Designing a nanobody against a cis-CaaD-like tautomerase domain protein

The starting design is a 113-residue nanobody modelled against a helical surface of its target, a tautomerase cis-CaaD-like domain-containing protein from leotiomyceta.

Target sequence: MPLYDVEHVTPLDSGQQSALANAFTDLHATRFKTPRCFLNVRYTEVSRQVVFRGGKRATYIRVILRTRAGEQRSEELYDEHCRDIVRIWEEIVGKEGEMGLRMVWVLGALTTAVECVALPDPG

Starting design: QVQLQESGGGLVQPGGSLRLSCAASGTFLERFIVGWYRQAPGKERELVASIFREGGTKYAESVEGRFTISRDNVKNTLYLQMNSLKPEDTAMYYCRDIVFNSWGQGTQVTVSS

Predicted structure:
């Protein structure tokens, strides 16, 4: 179920893609006790995307982890996970010029939906 | 917990060879990116060689053609074959699991005439 969405402007070769996908999968499966088969990694080449950072035109590479934020997982644990993702990226891809990973986000899917229509028998 | 133990270091003359070993316990090395690093006195640790889960390898420019990294998945052991050793190869050599940032205690390699 977790998805690692890798957005990059610089081409990644197939060897780099495989190495990153397996490393992210191994890190996640071990840290969060998730079966490997639930882990997905997707690469999106975004060179035509218009991006601004601090009001200035920018290019960058980011990893977005889409997962559930469990009540038993602290922000510190996710911060450590993000730092490990950066370290893995640097070992496999590097940090030359603008090739470095600029951001890692963890987005939890928290869904609560409430019908906003008055009900006949309020609890 | 991942535990890594290096061995095979020692004193060798220039032009000689050594084979370093790194035995792993608590995990399987085939699942991770693993490598050898070295640290000479007064210097930062530097990458020597890495082997990826799929078997691809990466070498520091200073050792390419002389050193060979390999992994024996049955023995759960990482190797570094070092040939044509030079005095500048003198350092403490460490194995490392990059995914969890685990390090061994190191083995000393000294190349001296």

Every structure and binding outcome here comes from computed models of the complex, not from measurement. Numbering is sequential along each chain rather than by an antibody scheme.

The binder's CDR1 rests on target D26 and I92, while CDR2 meets S18, A19, N22 and D26. CDR3 covers target A23, L27, T30, R87 and E91, and the binder's framework residue Y37 hydrogen-bonds to E91. Each mutant is compared with the parent sequence, the best design so far.

1. Which direction does predicted binding move with V99W? Result: Downward. In CDR3, V99 sits against target A23 and L27, and its backbone hydrogen-bonds to target R87. The mutant cannot be placed reliably, perhaps because tryptophan is too bulky for this spot. The parent sequence stays.

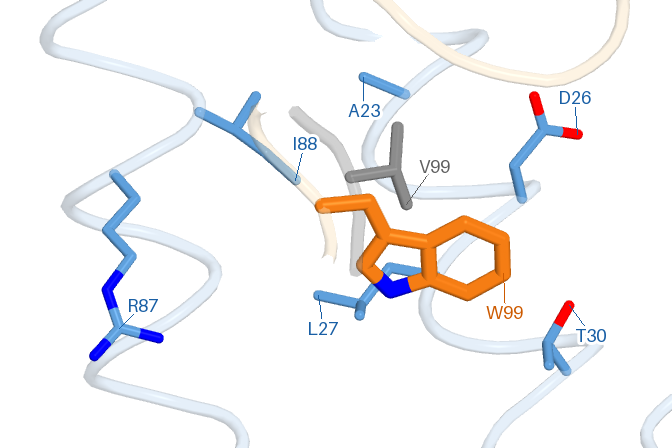
V99W beside target A23, L27 and R87, with the old side chain gray, the new one orange and target residues blue. Each close-up shows one of several predicted models, with close polar atoms joined by dashes; only those that persist from model to model count as bonds in the text.

2. If S50F, F52V, I98V and V99I were adopted, would they be worth keeping? Result: Yes, predicted binding improves. In CDR2, F50 reaches target E91 where serine had no steady contact, and V52 still touches target A19. CDR3 positions 98 and 99 keep their partners, while binder Y37 adds packing against E91. Fuller enclosure of that glutamate may help, though no single mutation can be credited. All four are carried forward.

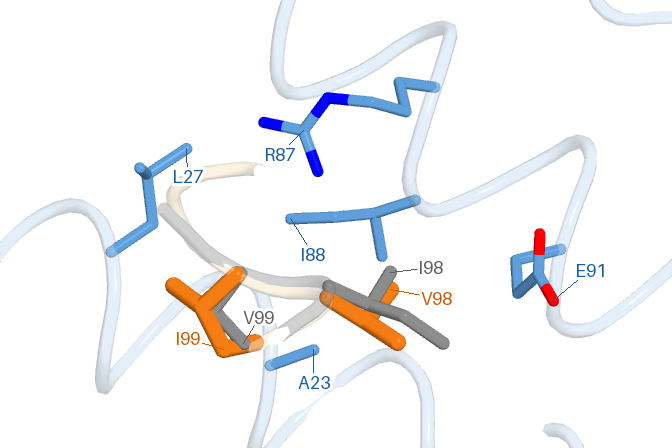
V99I and I98V beside target A23, L27, R87 and E91.

3. Does F100L hurt predicted binding? Result: No, it is essentially unchanged. The smaller CDR3 side chain keeps target T30 but loses L27, while binder I99 picks up target D26, possibly offsetting the loss. The parent sequence keeps F100.

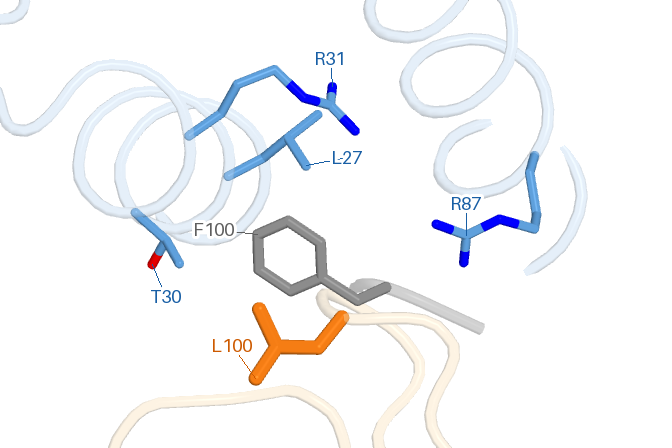
F100L beside target L27, T30 and R87.

4. Which way does predicted binding move with E54D and N101D? Result: Sharply downward. In the parent sequence, E54 of CDR2 hydrogen-bonds to target S18 and N22, and N101 of CDR3 leans on target R87. An aspartate near arginine might seem attractive, but the mutant yields no dependable pose, and the two effects cannot be separated. The pair is dropped.

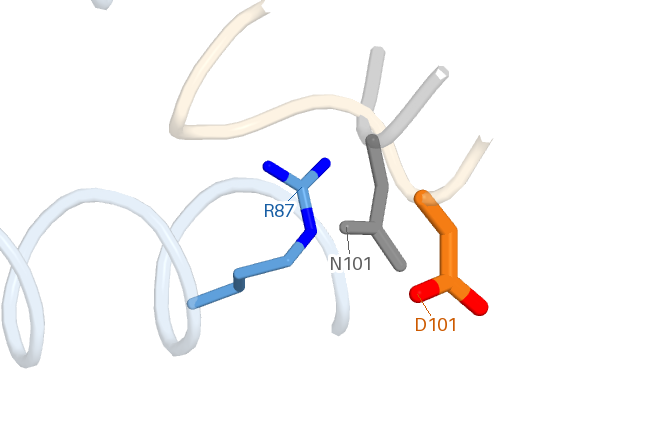
N101D near target R87, with the mutant laid onto the parent's pose.

5. Would I99G be worth keeping? Result: No, predicted binding declines steeply. Glycine removes the side chain that covers target A23 and L27, and may loosen the backbone that bonds to target R87. No convincing placement emerges, and I99 stays.

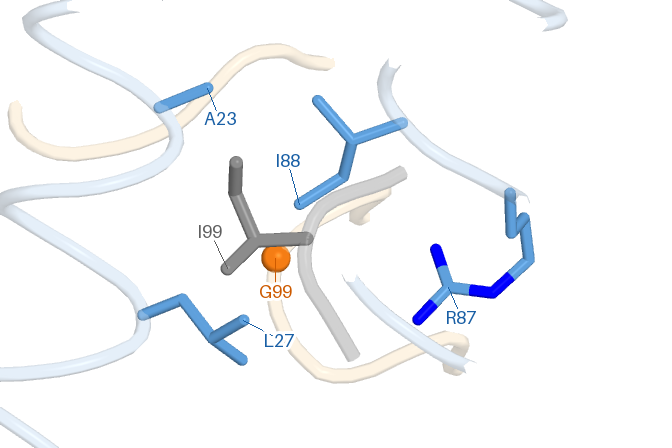
I99G superimposed on the parent's pose, near target A23, L27 and R87.

6. Do I33F and E54D hurt predicted binding? Result: No, they help. In CDR1, I33 touches only target I92, whereas the broader phenylalanine spans A23, E91 and I92. The shorter D54 keeps its hydrogen bond to target S18 but loses N22, and binder F32 leaves target D26. The ring's wider reach plausibly outweighs these losses, although it is not tested alone. Both mutations join the parent sequence.

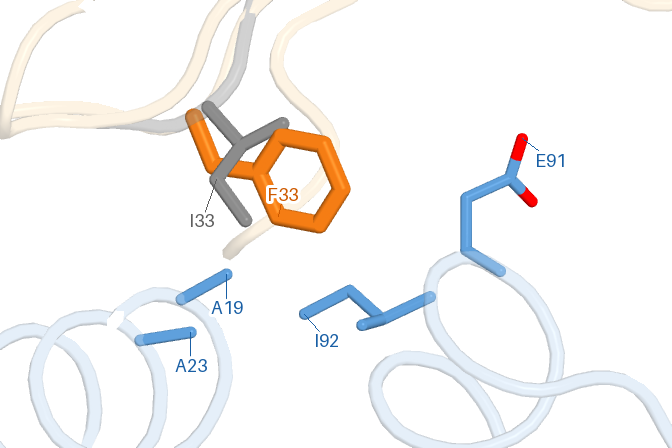
I33F among target A19, A23, E91 and I92.

7. Which direction does predicted binding take with D54N and N101Y? Result: Far downward. The pair removes the charge beside target S18 and puts a large ring where N101 meets target R87. Either could be responsible, and there is no trustworthy pose to consult. Neither is kept.

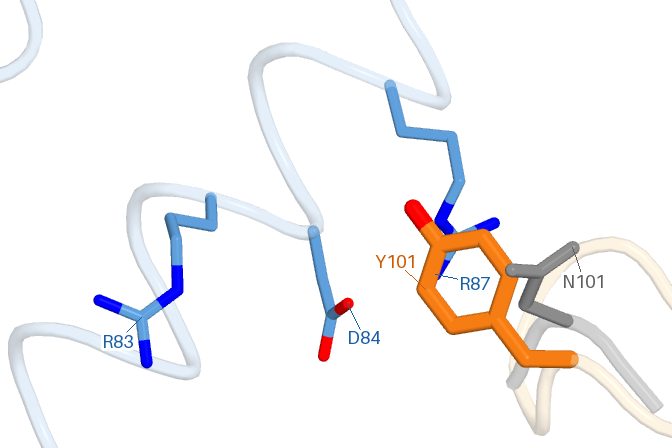
N101Y laid onto the parent's pose, near target R83, D84 and R87.

8. If R53Y were adopted, would it be worth keeping? Result: No, predicted binding falls greatly. R53 in CDR2 forms a salt bridge with target D26 and lies against N22 and R36, despite sharing the latter's charge. Tyrosine retains only N22, and binder F50 also loses target E91. The missing salt bridge is a likely cause, and R53 stays.

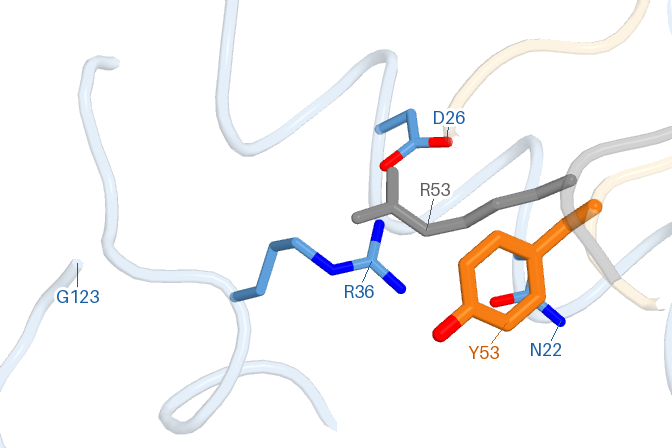
R53Y beside target N22, D26 and R36.

9. Does V52I hurt predicted binding? Result: Yes, it does. Both CDR2 side chains touch target A19, so the contacts do not explain the decline. Room for an extra carbon may be limited. V52 remains.

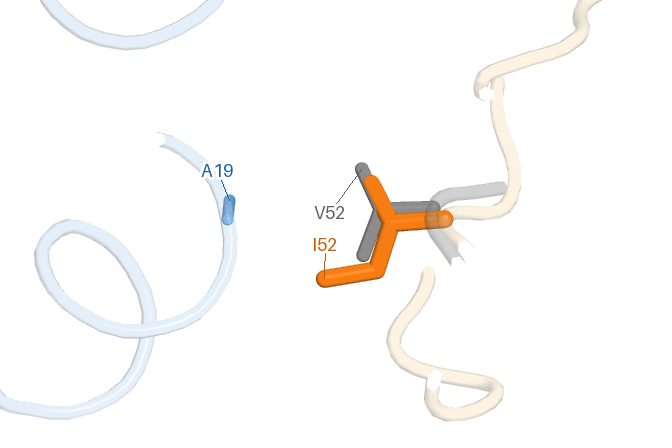
V52I next to target A19.

10. Where does predicted binding go with R31P and V52F? Result: Downward. Binder position 31, in CDR1, has no steady contact before or after, and position 52 still meets target A19. Proline might constrain the loop, or extra bulk at 52 might again be unwelcome, but the contacts settle neither idea. Both are discarded.

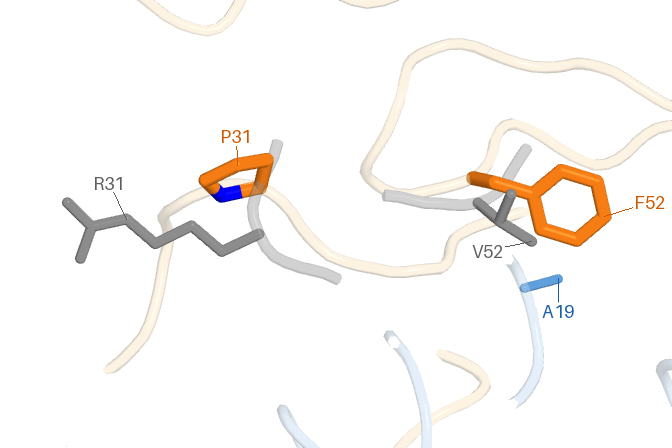
V52F and R31P, shown with target A19.

11. Would F32S, F33L, F50S and V52Y be worth keeping together? Result: No, predicted binding drops sharply. L33 holds target I92 but loses A23 and E91, while S50 replaces ring packing against E91 with a hydrogen bond. Y52 still meets target A19, position 32 stays out of steady contact, and binder D54 loses its bond to target S18. Removing the rings around E91 may be costly, though the blame cannot be apportioned. The parent sequence stands.

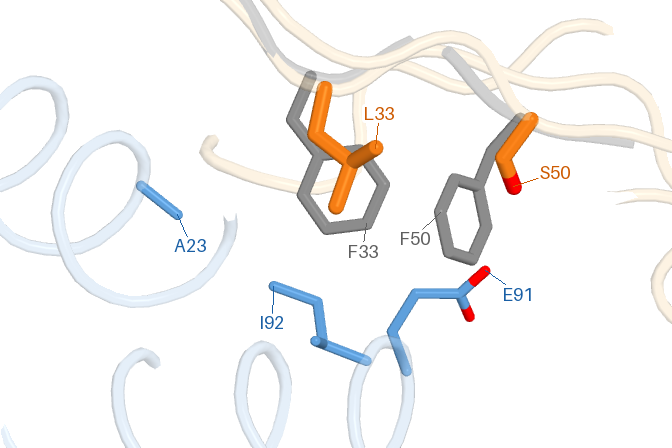
F33L and F50S beside target A23, E91 and I92.

12. Does R53E hurt predicted binding? Result: Yes, severely. Glutamate could ease repulsion from target R36, but it would also turn the salt bridge with target D26 into a meeting of negative charges. The mutant has no reliable pose. Together with R53Y, this suggests that pairing with D26 matters more, and R53 is retained.

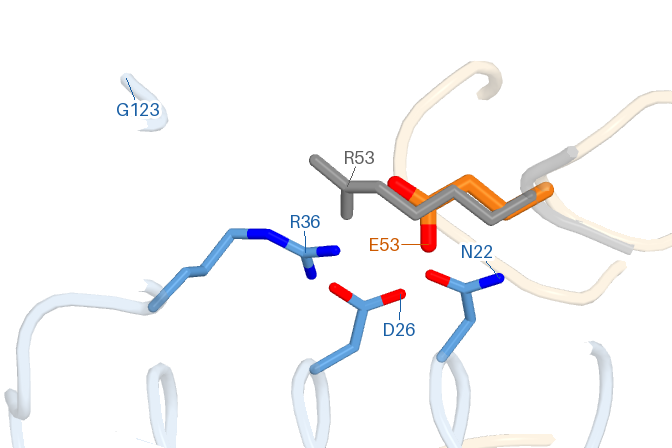
R53E shown with target N22, D26 and R36.

13. Which direction does predicted binding move with R96P? Result: Steeply downward. R96 in CDR3 forms a salt bridge with target E91 while lying near the positive target R87. Proline cannot make that bridge and may distort the base of the loop, either of which could explain why the model finds no firm placement. R96 stays.

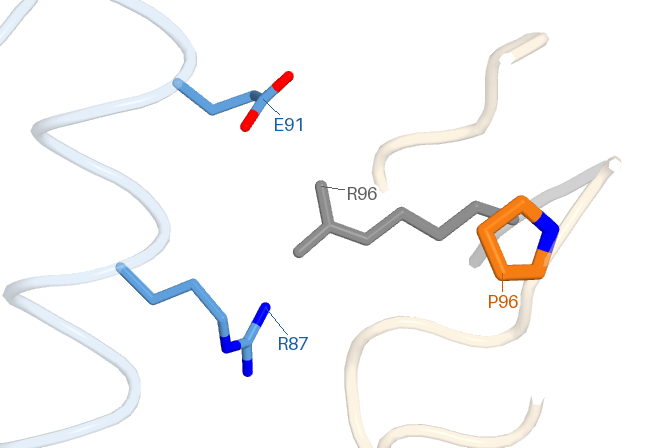
R96P overlaid on the parent's pose, near target R87 and E91.

14. If V98G and I99Q were adopted, would they be worth keeping? Result: No, predicted binding declines greatly. V98 rests on target E91, I99 covers target A23, D26 and L27, and both backbones hydrogen-bond to target R87. A more flexible, more polar segment probably suits this patch poorly, though the mutant's pose is too uncertain to show how. Neither mutation is carried forward.

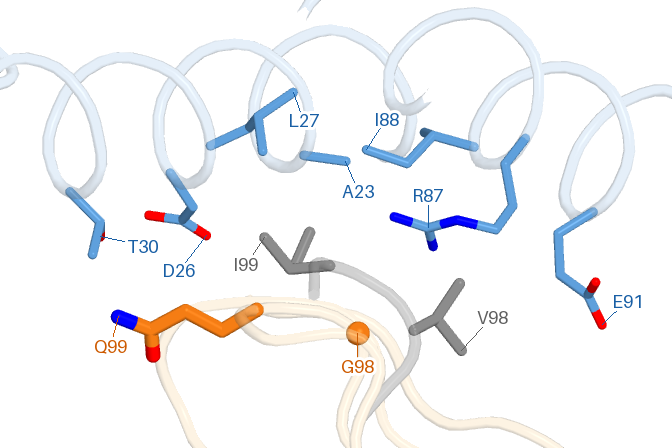
I99Q and V98G laid onto the parent's pose, near target A23, L27, R87 and E91.

15. Does R31K hurt predicted binding? Result: No, it stays about level. The binder's arginine has no steady target contact, and lysine only grazes target D26, as fits a charge-preserving swap at the edge of the interface. The parent sequence keeps R31.

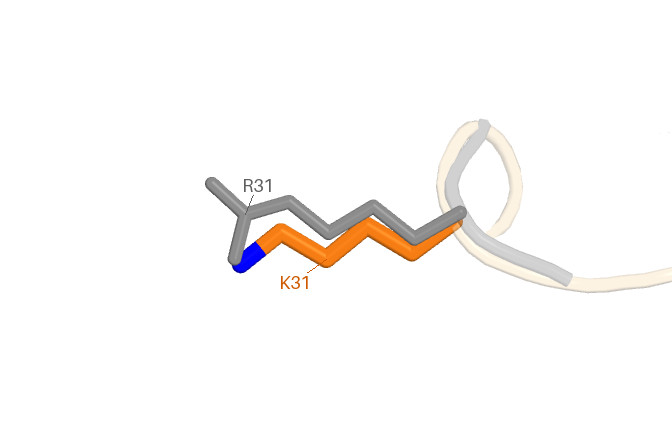
R31K on the binder, with no target residue close enough to draw.

16. Which way does predicted binding move with F100L in the current parent sequence? Result: Upward. F100 lies against target L27 and T30, whereas leucine only brushes T30 and R87, so the contacts do not account for the gain. The same mutation is neutral in mutant 3, before I33F and E54D, which suggests that its effect depends on the surrounding sequence. L100 is carried forward.

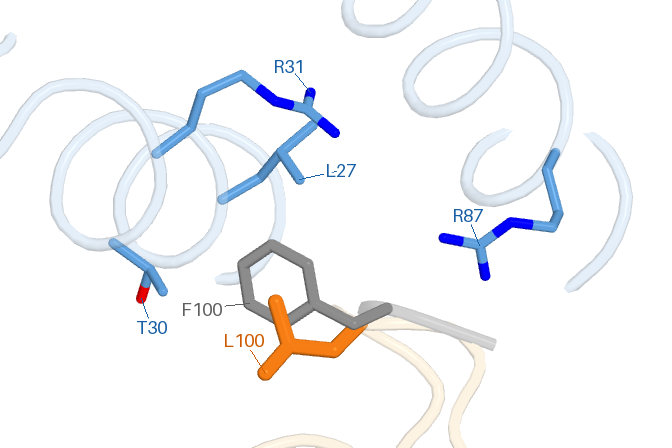
F100L shown with target L27, T30 and R87.

17. Would I99N be worth keeping? Result: No, predicted binding falls steeply. Asparagine is close to isoleucine in size, but its polar amide is presumably a poor partner for target A23 and L27. The mutant cannot be positioned with confidence, and I99 stays.

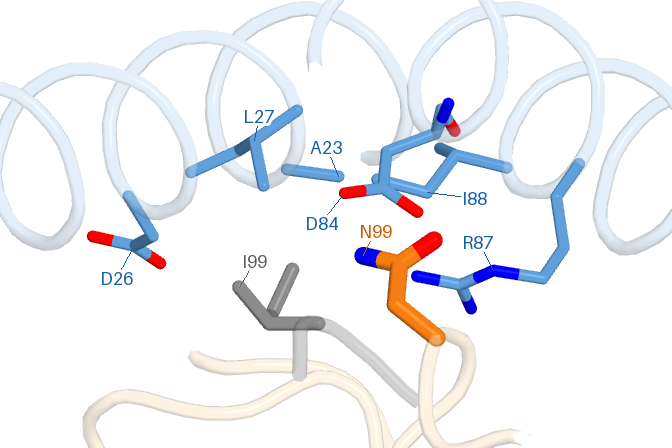
I99N superimposed on the parent's pose, near target A23, D26, L27 and R87.

The best design is mutant 16, which carries I33F, S50F, F52V, E54D, I98V, V99I and F100L. It is predicted to bind far better than the starting design, with moderate confidence in the modelled interface.

Final design: QVQLQESGGGLVQPGGSLRLSCAASGTFLERFFVGWYRQAPGKERELVAFIVRDGGTKYAESVEGRFTISRDNVKNTLYLQMNSLKPEDTAMYYCRDVILNSWGQGTQVTVSS

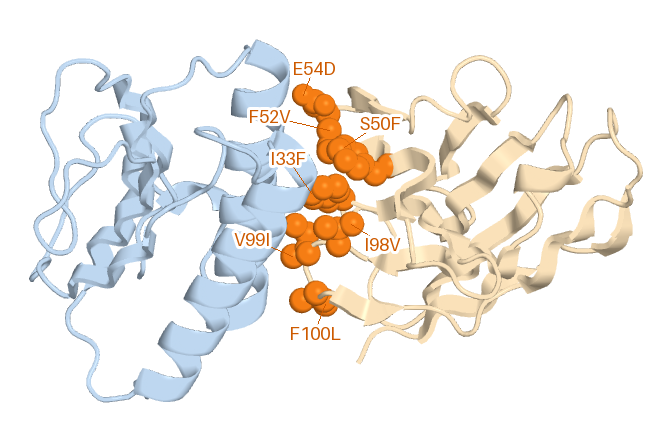
The whole final complex, with the target pale blue, the binder pale orange and side chains that differ from the start as orange spheres.

Against this target, the predictions favor a medium-sized, branched hydrophobic residue at binder position 99, covering target A23 and L27, with the backbones of 98 and 99 bonded to target R87. They also favor two binder arginines, R53 paired with target D26 and R96 with target E91. The binder's aromatic F33, Y37 and F50 surround E91, although none is tested alone. The preferred design completes the interface with a compact V52 on target A19, D54 bonded to target S18 and N101 against target R87, while leucine suits the lightly engaged position 100.

The predictions argue against tryptophan, glycine or a polar residue at 99, against giving up either salt bridge, and against enlarging V52. Aspartate or tyrosine at 101 and glycine at 98 also warrant caution, though each fares badly in the company of another mutation and is never tried alone.